Side-chain replacements in a minibinder against the cell wall assembly regulator SMI1

Target, SMI1 from Mycobacteriales (possibly a single domain of it): MHPLVARLDAALAANYPNLCKSLGPGSSQQDLDELEDFFGAALPAAYRDFLAWRGPQPDAVDSTGDIYIRTYGLTTAQRALEKVRMMRQLRAAEPGWRESVWWGEYYLPLMEHGGPELVIDVAGETRLKNDDGSSELFRSVPGQVVEFHHADEFREVHAPSLYLWLEALAITLERKLVEEYVWDDDSGRGAGVELDEPFDDVLRELAPAYPRYLPVLHQPHEFS

Starting design, an 87-residue minibinder: MTKRELYRRNRRLLARIRKIAKEIEEEYGVEPVSPAMSKDPRESSGVILLLFKGRVFKLKFDLKGMSEEEQYDEVERLLRDVVERYA

Here is the predicted structure of the unmutated complex.
Amino acid sequence: MHPLVARLDAALAANYPNLCKSLGPGSSQQDLDELEDFFGAALPAAYRDFLAWRGPQPDAVDSTGDIYIRTYGLTTAQRALEKVRMMRQLRAAEPGWRESVWWGEYYLPLMEHGGPELVIDVAGETRLKNDDGSSELFRSVPGQVVEFHHADEFREVHAPSLYLWLEALAITLERKLVEEYVWDDDSGRGAGVELDEPFDDVLRELAPAYPRYLPVLHQPHEFS
Amino acid sequence: MTKRELYRRNRRLLARIRKIAKEIEEEYGVEPVSPAMSKDPRESSGVILLLFKGRVFKLKFDLKGMSEEEQYDEVERLLRDVVERYA
Repeated sequence: MHPLVARLDAALAANYPNLCKSLGPGSSQQDLDELEDFFGAALPAAYRDFLAWRGPQPDAVDSTGDIYIRTYGLTTAQRALEKVRMMRQLRAAEPGWRESVWWGEYYLPLMEHGGPELVIDVAGETRLKNDDGSSELFRSVPGQVVEFHHADEFREVHAPSLYLWLEALAITLERKLVEEYVWDDDSGRGAGVELDEPFDDVLRELAPAYPRYLPVLHQPHEFS
Repeated sequence: MTKRELYRRNRRLLARIRKIAKEIEEEYGVEPVSPAMSKDPRESSGVILLLFKGRVFKLKFDLKGMSEEEQYDEVERLLRDVVERYA
């Protein structure tokens, strides 16, 4: 187990006992291997260990106990594979998206909320501007944690790496910066945490140059 | 409603959209359906992307002021409307 995932596990067990009991099992090695094969690049070791560690609470869709970062919750290797497939299909079907970096070829799903994702940008996207006023060449940092949302004009980059992101998560739990909530109602029993402003503050302490923003080059046509 | 209650309500709405999407996928061959709720849970708004007959449809919705049951009915109407119109 990667040291940062072990650190996270210890913090969960020590400080969040109800959440620890309610989180689901991690992804199987078979599911992670299938994701890697489909994704077309090696999964980072820490990513593999993070998904193998814990998952969303099974069978409690409406009231799932989870670790939430804003609206994003834990995912599984199977859901991550389905997301990569879905986003590549949508990208391929829209001419403007095929020619832009709407969904990066090596965006690796990390946290989910329906369609929107937190991803790892494994390749580090290169972006170019067209020639009318200037051409601009820049390189993104491989391994950044990026927020993908369908409506965003800019991609918010939360952290320079998965390692820093995991460290911030562990620190947040170690310092008990967020309160565990527990519910027991007609929909079931569970627990969760919401990592909002305190988590963002820890990320900023570790990486003061973040968040950063990358422009989105194309929007789909409106229909309704 | 509290912030937490709004997030839970939005997660239930997403589960409902996924259920309808699976039904539509089986009946009409729609694939994929990708819902995206607003980042602000108080907005009760968002967009649904779907791929149908080689075309990407972007369905905007705004459910502010609706009961939970009304929200479910509205998103179902929206999804079924597009697939039935272009079937």

The site on the target included a largely hydrophobic patch (Met86, Leu90, Trp97), a loop running from His113 to Pro116, and a nearby stretch with Glu147, His149, His150 and Asp152. The binder met these mainly with its strands and a loop. Its first helix faced Tyr68, Tyr181 and several target acids, and its third strand lay along the target's tail, from Pro220 to Phe223. Below, replaced residues are always the binder's, and their contact partners the target's. All structures and outcomes were computed, and none was tested by experiment.

The first mutant changed Lys3 to Ile and Lys39 to Leu. Lys3 had formed a salt bridge with the target's Asp196, while Lys39 had paired with Glu147 and Asp152 and rested against His149. Computed binding went down sharply. Ile3 found no steady partner, and Leu39 only grazed Thr71, Tyr72 and Glu147. Stripping positive charge from beside these acids probably did the damage, though the share of each site was unknown.

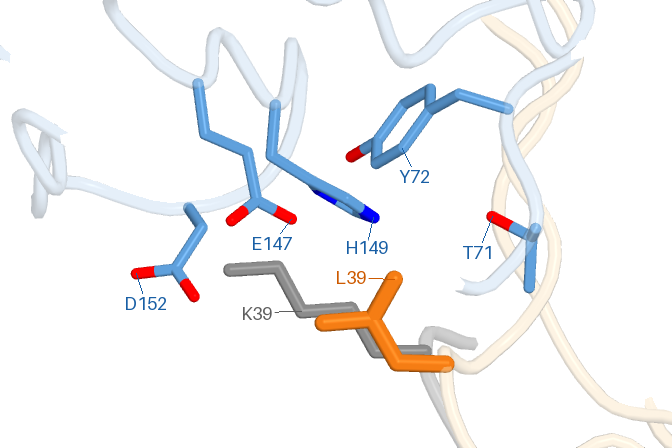
Lys39 to Leu near the target's Glu147, His149 and Asp152, with the old side chain gray, the new one orange and target residues blue. The close-ups each come from a single predicted structure, whose polar contacts are dashed; a bond that most other predictions lack is treated as absent in the text.

Mutant 2 combined Tyr7 to His, Arg11 to Met, Leu59 to Phe and Lys60 to Gly. Tyr7 had leaned on the target's Thr71 and Arg11 on Tyr68; Leu59 had brushed Phe223, and Lys60 had paired with Glu222. It ranked worse. His7 made only faint contacts and the other new residues none that held, so the mutant seemed to give up packing and a charge pair for nothing in return.

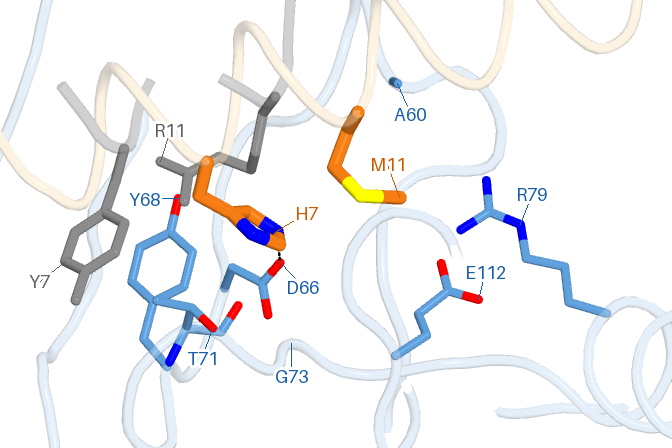
Tyr7 to His and Arg11 to Met, with the target's Tyr68 and Thr71.

Next came Arg11 to Ile, at the contact with the target's Tyr68, and Glu31 to Gln, where there had been no steady contact. Predicted affinity fell. Ile11 still lay against Tyr68, and Gln31 skimmed Gln89. Elsewhere the binder's Lys60 lost Glu222 and its Val56 lost Ala93, which may have mattered more than the local changes.

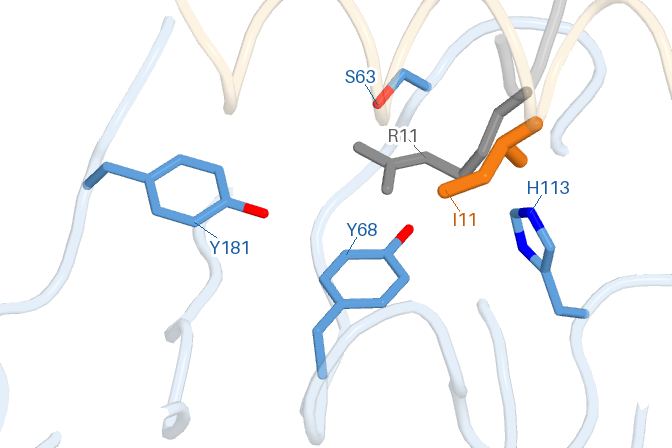
Arg11 to Ile, with the target's Tyr68, His113 and Tyr181.

Mutant 4 carried Arg11 to Tyr, Leu14 to Met, Ala15 to Pro and Lys58 to Leu. Arg11 had touched the target's Tyr68, Leu14 had covered His113 and Gly114, and Ala15 had just reached Val61 and Asp62. Lys58 had contacted Pro220, paired with Glu222 and bonded to Phe223 through the backbone. The mutant was predicted to bind more weakly. Tyr11 gained a hydrogen bond to Glu112, but Met14 kept only Gly114, Leu58 lost the salt bridge, and the binder's Pro35 lost its backbone bond to Gly115. Proline, lacking an amide hydrogen, may also have strained the helix.

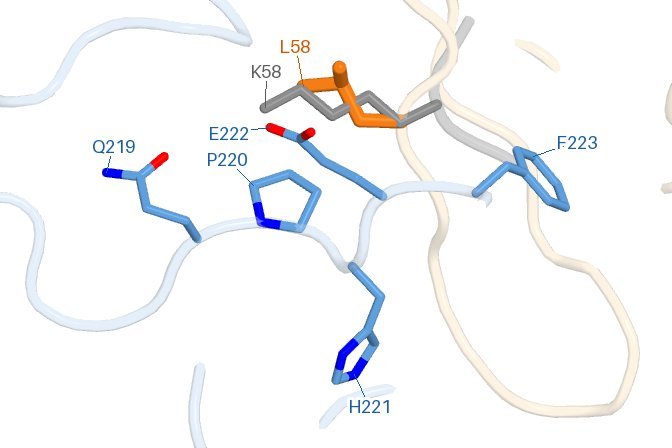
Lys58 to Leu beside the target's Pro220, His221, Glu222 and Phe223.

Mutant 5 reversed two charges, Arg11 to Glu beside the target's Tyr68 and Lys58 to Asp at the salt bridge with Glu222. Computed binding stayed about level, and the starting sequence remained the working design. Glu11 hardly reached Tyr68, while Asp58 lay along Pro220, His221 and Glu222, with a backbone bond to His221. Neither positive charge appeared essential, perhaps because the tail could be held through main-chain atoms.

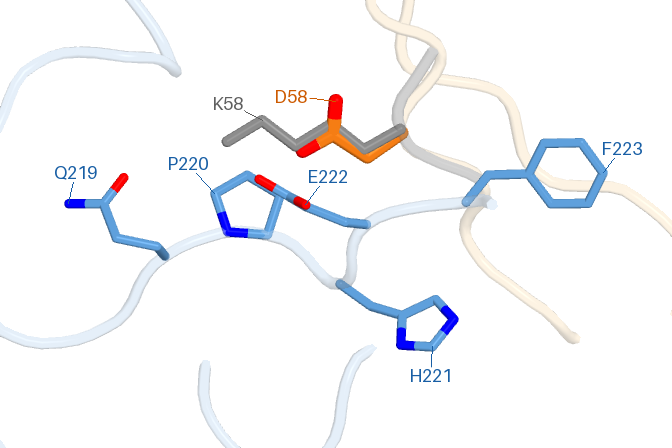
Lys58 to Asp, with the target's tail from Gln219 to Phe223.

In mutant 6, Leu14 to Lys altered the contact with the target's His113 and Gly114, and Phe57 to Met the contact with Phe223. This pair ranked worse. Lys14 bonded to the His113 backbone but left Gly114, and Met57 spread along the tail. The binder's Ser34 also lost its hydrogen bond to His150, and Arg4 its salt bridge to Glu194. Those losses plausibly outweighed the gains.

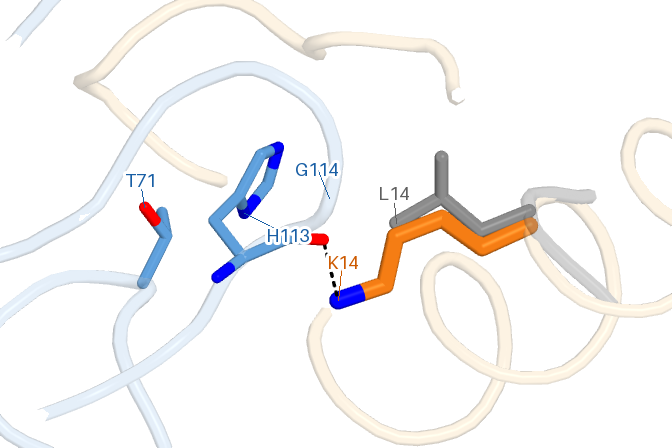
Leu14 to Lys, with the target's Thr71, His113 and Gly114.

Mutant 7 changed Arg8 to Gln and Arg18 to Gln. Arg8 had hydrogen-bonded to the target's Ser63 and paired with Asp185, while Arg18 had grazed Glu112 and Gly114. Predicted affinity rose, and this became the working design. Both glutamines touched the target only lightly, and the binder's Arg11 took over Glu194 from Arg4. The contacts did not explain the gain, although less crowding of positive charge on the helix might have helped.

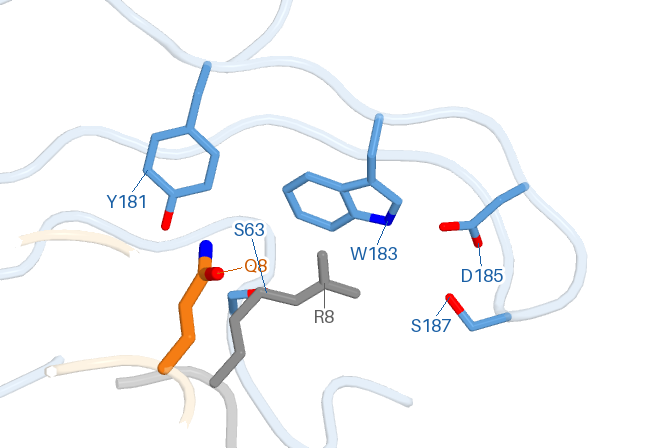
Arg8 to Gln, with the target's Ser63, Tyr181 and Asp185.

On that background, mutant 8 made Tyr7 to Glu, Gln8 to Arg, Pro32 to Ala and Lys58 to Arg. Tyr7 had rested on the target's Arg70 and Thr71, Gln8 had brushed Ser63 and Tyr181, and Pro32 had sat against Met86, Gln89 and Leu90. Lys58 had run along the tail, making backbone bonds. Computed binding went up, and all four replacements joined Gln18 in the working design. The restored Arg8 paired with Asp62 and Asp185 and lay against Trp183, while the binder's Arg4 regained Glu194. Ala32 kept Met86 and Leu90; Glu7 and Arg58 made only glancing contacts. Arginine suited that acidic, aromatic corner, but no single replacement could be credited.

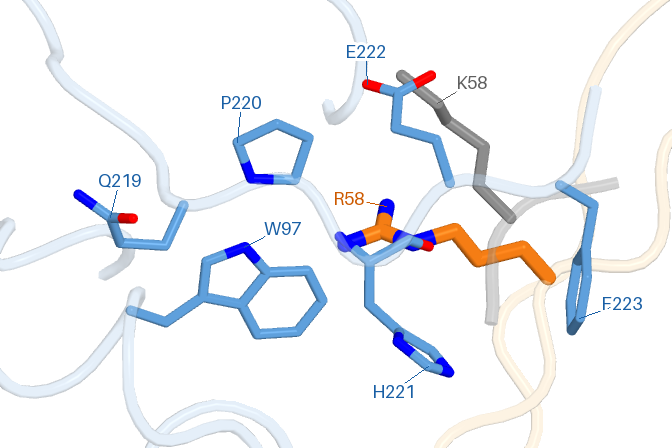
Lys58 to Arg, with the target's Trp97, Pro220, His221 and Phe223.

Mutant 9 enlarged two alanines, Ala15 to Leu at the contact with the target's Val61 and Ala32 to Leu over Met86 and Leu90. It was predicted to bind more weakly than the new working design. Leu32 added Gln89, and Leu15 switched to His113. On the binder's helix, Arg8 lost Asp185, Arg12 lost its salt bridge to Asp62, and Glu7 came near the like-charged Asp196. The extra bulk seemed to have nudged the helix out of position.

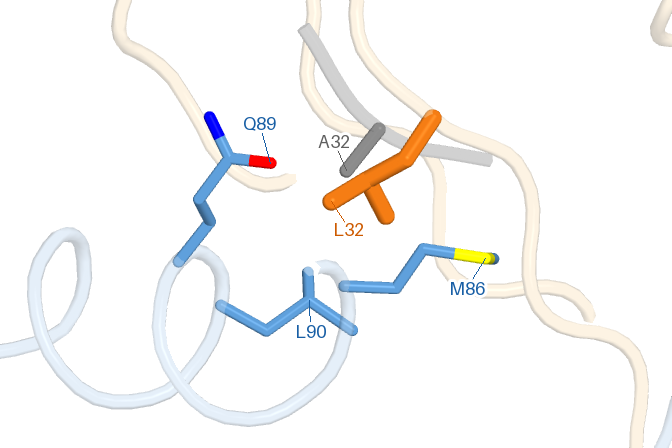
Ala32 to Leu, with the target's Met86, Gln89 and Leu90.

Mutant 10 brought together Glu7 to Thr, Ser34 to Ile, Pro35 to Asp and Lys60 to Ser. Ser34 had hydrogen-bonded to the target's His150 and Pro35 to the Gly115 backbone, whereas Glu7 and Lys60 had made only slight contact. Predicted affinity fell steeply. Ile34 reached Met86, Met87 and Leu90 but could not bond to His150. Asp35 kept the Gly115 bond and added another, and Thr7 and Ser60 had no steady partners. Swapping a small hydroxyl-bearing residue for a branched hydrocarbon was one likely cost, and placing an acid against the target's loop was another possibility.

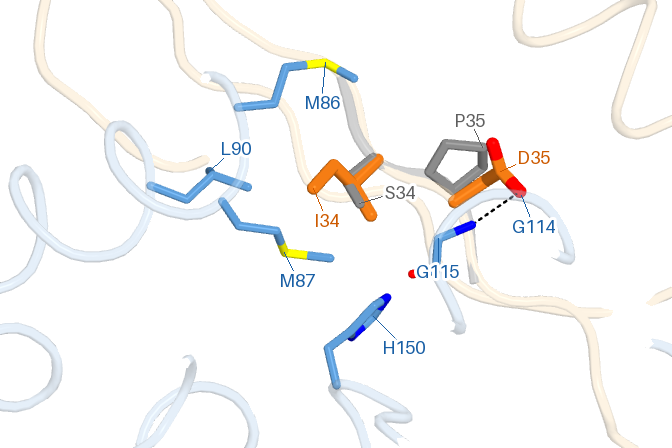
Ser34 to Ile and Pro35 to Asp, with the target's Met86, Leu90, Gly115 and His150.

Mutant 11 changed Pro35 to Gln and Met37 to Thr, whose backbones had bonded to the target's Gly115 and His149 respectively. Computed binding went down. Both bonds survived and Thr37 added one to His113, but the binder's Leu49 lost Trp97. Proline's rigidity may have helped to position this strand.

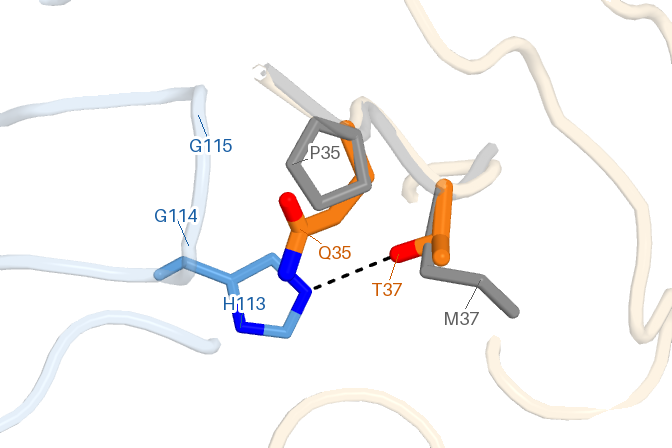
Pro35 to Gln and Met37 to Thr, with the target's His113, Gly114 and Gly115.

Mutant 12 contained Arg4 to Leu, Arg11 to Tyr, Leu49 to Tyr and Lys60 to Gln. Arg4 had touched the target's Tyr181 and paired with Glu194, Arg11 had met Tyr68, and Lys60 had grazed Phe223. Leu49 had nestled among Leu90, Trp97, Trp102 and His150. The mutant ranked far worse. Tyr49 lost Trp102 and reached toward Pro220, suggesting that the ring fitted the pocket poorly. Leu4 gave up the salt bridge, though the binder's Lys3 picked up Glu194. New hydrogen bonds from Tyr11 did not compensate, and Gln60 merely skimmed Glu222.

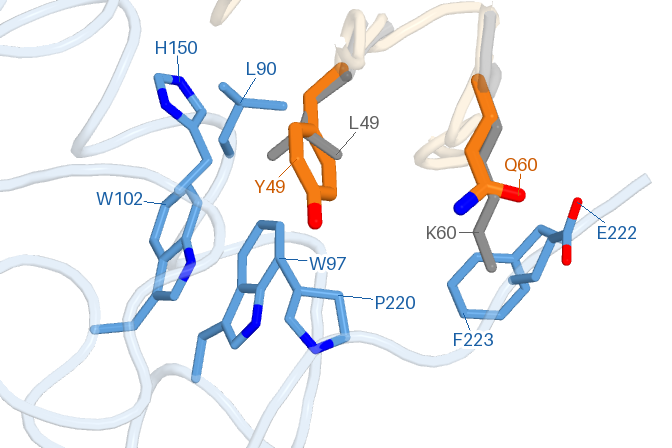
Leu49 to Tyr and Lys60 to Gln, with the target's Leu90, Trp97, Trp102 and Glu222.

Mutant 13 made Met37 to Arg, at the backbone bond to the target's His149, and Lys39 to Arg, at the salt bridges with Glu147 and Asp152. Predicted affinity was essentially unchanged, and neither replacement was kept. Those interactions persisted and Arg39 added a bond to Tyr72, although the binder's Pro35 and Ala36 lost Gly115 and Pro116. Either basic residue appeared to serve at position 39.

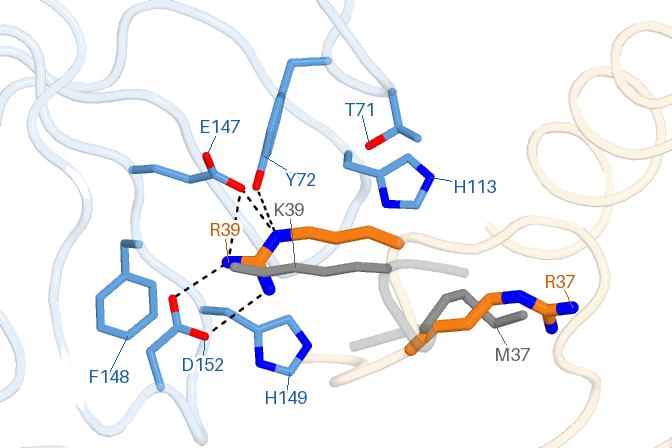
Lys39 to Arg and Met37 to Arg, with the target's Tyr72, Glu147, His149 and Asp152.

Mutant 14 combined Arg11 to Leu, Met37 to Thr, Lys39 to Arg and Val56 to Tyr. The old residues had engaged the target's Tyr68 (Arg11), His149 (Met37), Glu147 and Asp152 (Lys39), and Leu90 and Glu94 (Val56). Computed binding dropped a long way, and the binder could not be placed reliably enough to read contacts. Thr37 and Arg39 had each appeared earlier without such a collapse, so crowding by Tyr56 was a reasonable but unproven suspect.

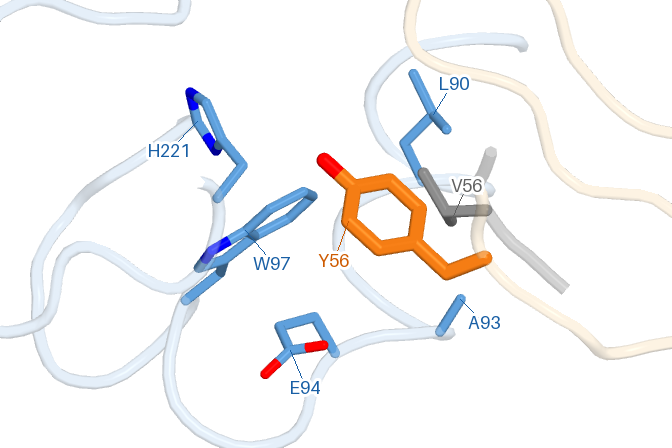
Val56 to Tyr, with the target's Leu90, Ala93, Glu94 and Trp97.

Mutant 15 carried Arg11 to Trp, Leu14 to Arg, Ala36 to Glu and Arg58 to Lys. Arg11 had lain on the target's Tyr68, Leu14 on His113 and Gly114, and Ala36 against Pro116 and His150; Arg58 had brushed the tail. It was predicted to bind more weakly. Arg14 bonded to His113, Glu36 bonded to His149 and His150, and Lys58 met Phe223, while Trp11 scarcely reached Tyr68. However, the binder's Met37 lost its backbone bond and Arg12 lost Asp62. The larger side chains may have gained their bonds by displacing existing ones.

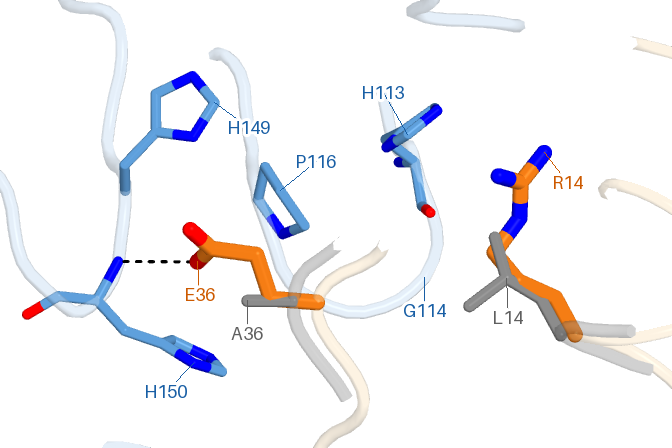
Ala36 to Glu and Leu14 to Arg, with the target's His113, Pro116, His149 and His150.

Mutant 16 changed Ala32 to Glu, Ala36 to Ser, Leu49 to Ser and Lys60 to Arg. Ala32 had contacted the target's Met86 and Leu90, Ala36 had met Pro116 and His150, Leu49 had filled the pocket by Trp97 and Trp102, and Lys60 had grazed Phe223. It ranked far worse, with no dependable bound arrangement. Serine probably left the pocket underfilled, and Glu32 would have put a charge against a nonpolar surface.

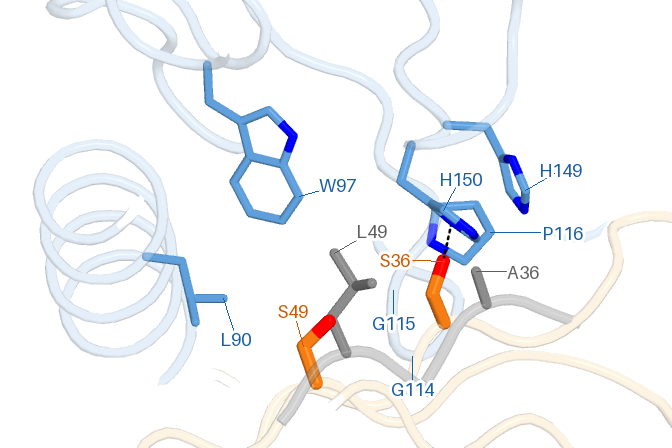
Ala36 to Ser and Leu49 to Ser, with the target's Leu90, Trp97, Pro116 and His150.

The best design overall was mutant 8, which ranked far better than the start and had a confidently predicted interface. Its net replacements were Tyr7 to Glu, Arg18 to Gln, Pro32 to Ala and Lys58 to Arg.

Final design: MTKRELERRNRRLLARIQKIAKEIEEEYGVEAVSPAMSKDPRESSGVILLLFKGRVFRLKFDLKGMSEEEQYDEVERLLRDVVERYA

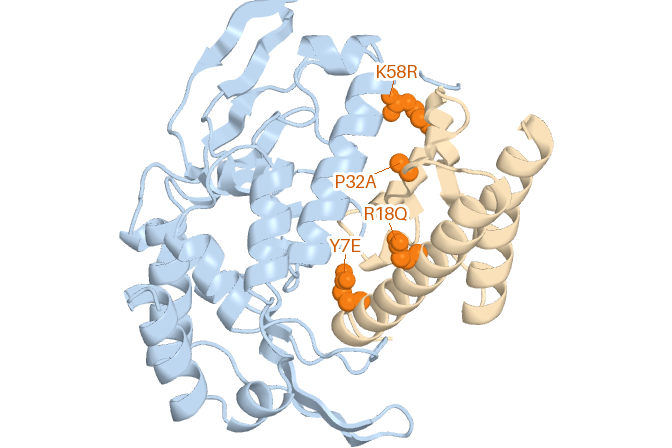
The whole final complex, with the target pale blue, the binder pale orange and the side chains that differ from the start as orange spheres.

Because replacements came in groups, the preferences at single positions remained inferences. The predictions favored modestly sized nonpolar residues on the target's hydrophobic patch: the binder's Leu49 by Trp97 and Trp102, with Ala32 and Val56 against Leu90. Along the target's Gly115, Pro116, His149 and His150, they favored a compact strand of Ser34, Pro35 and Ala36, with backbone bonds from positions 35 and 37. Leu14 suited the target's His113 and Gly114, and Ala15 its Val61.

Around this core, the predictions favored basic side chains facing the target's acids: Lys or Arg at position 39 for Glu147 and Asp152, Lys3 for Asp196, Arg4 for Glu194, and Arg8 and Arg12 for Asp62 and Asp185. The charge at position 8 was not indispensable, nor were those at 11 and 58. The changes to avoid, by these predictions, were removing the charges at 3 and 39 together, putting tyrosine at 49 or 56, making 32 or 49 polar, and adding bulk at 34 or 36, even where it offered new contacts.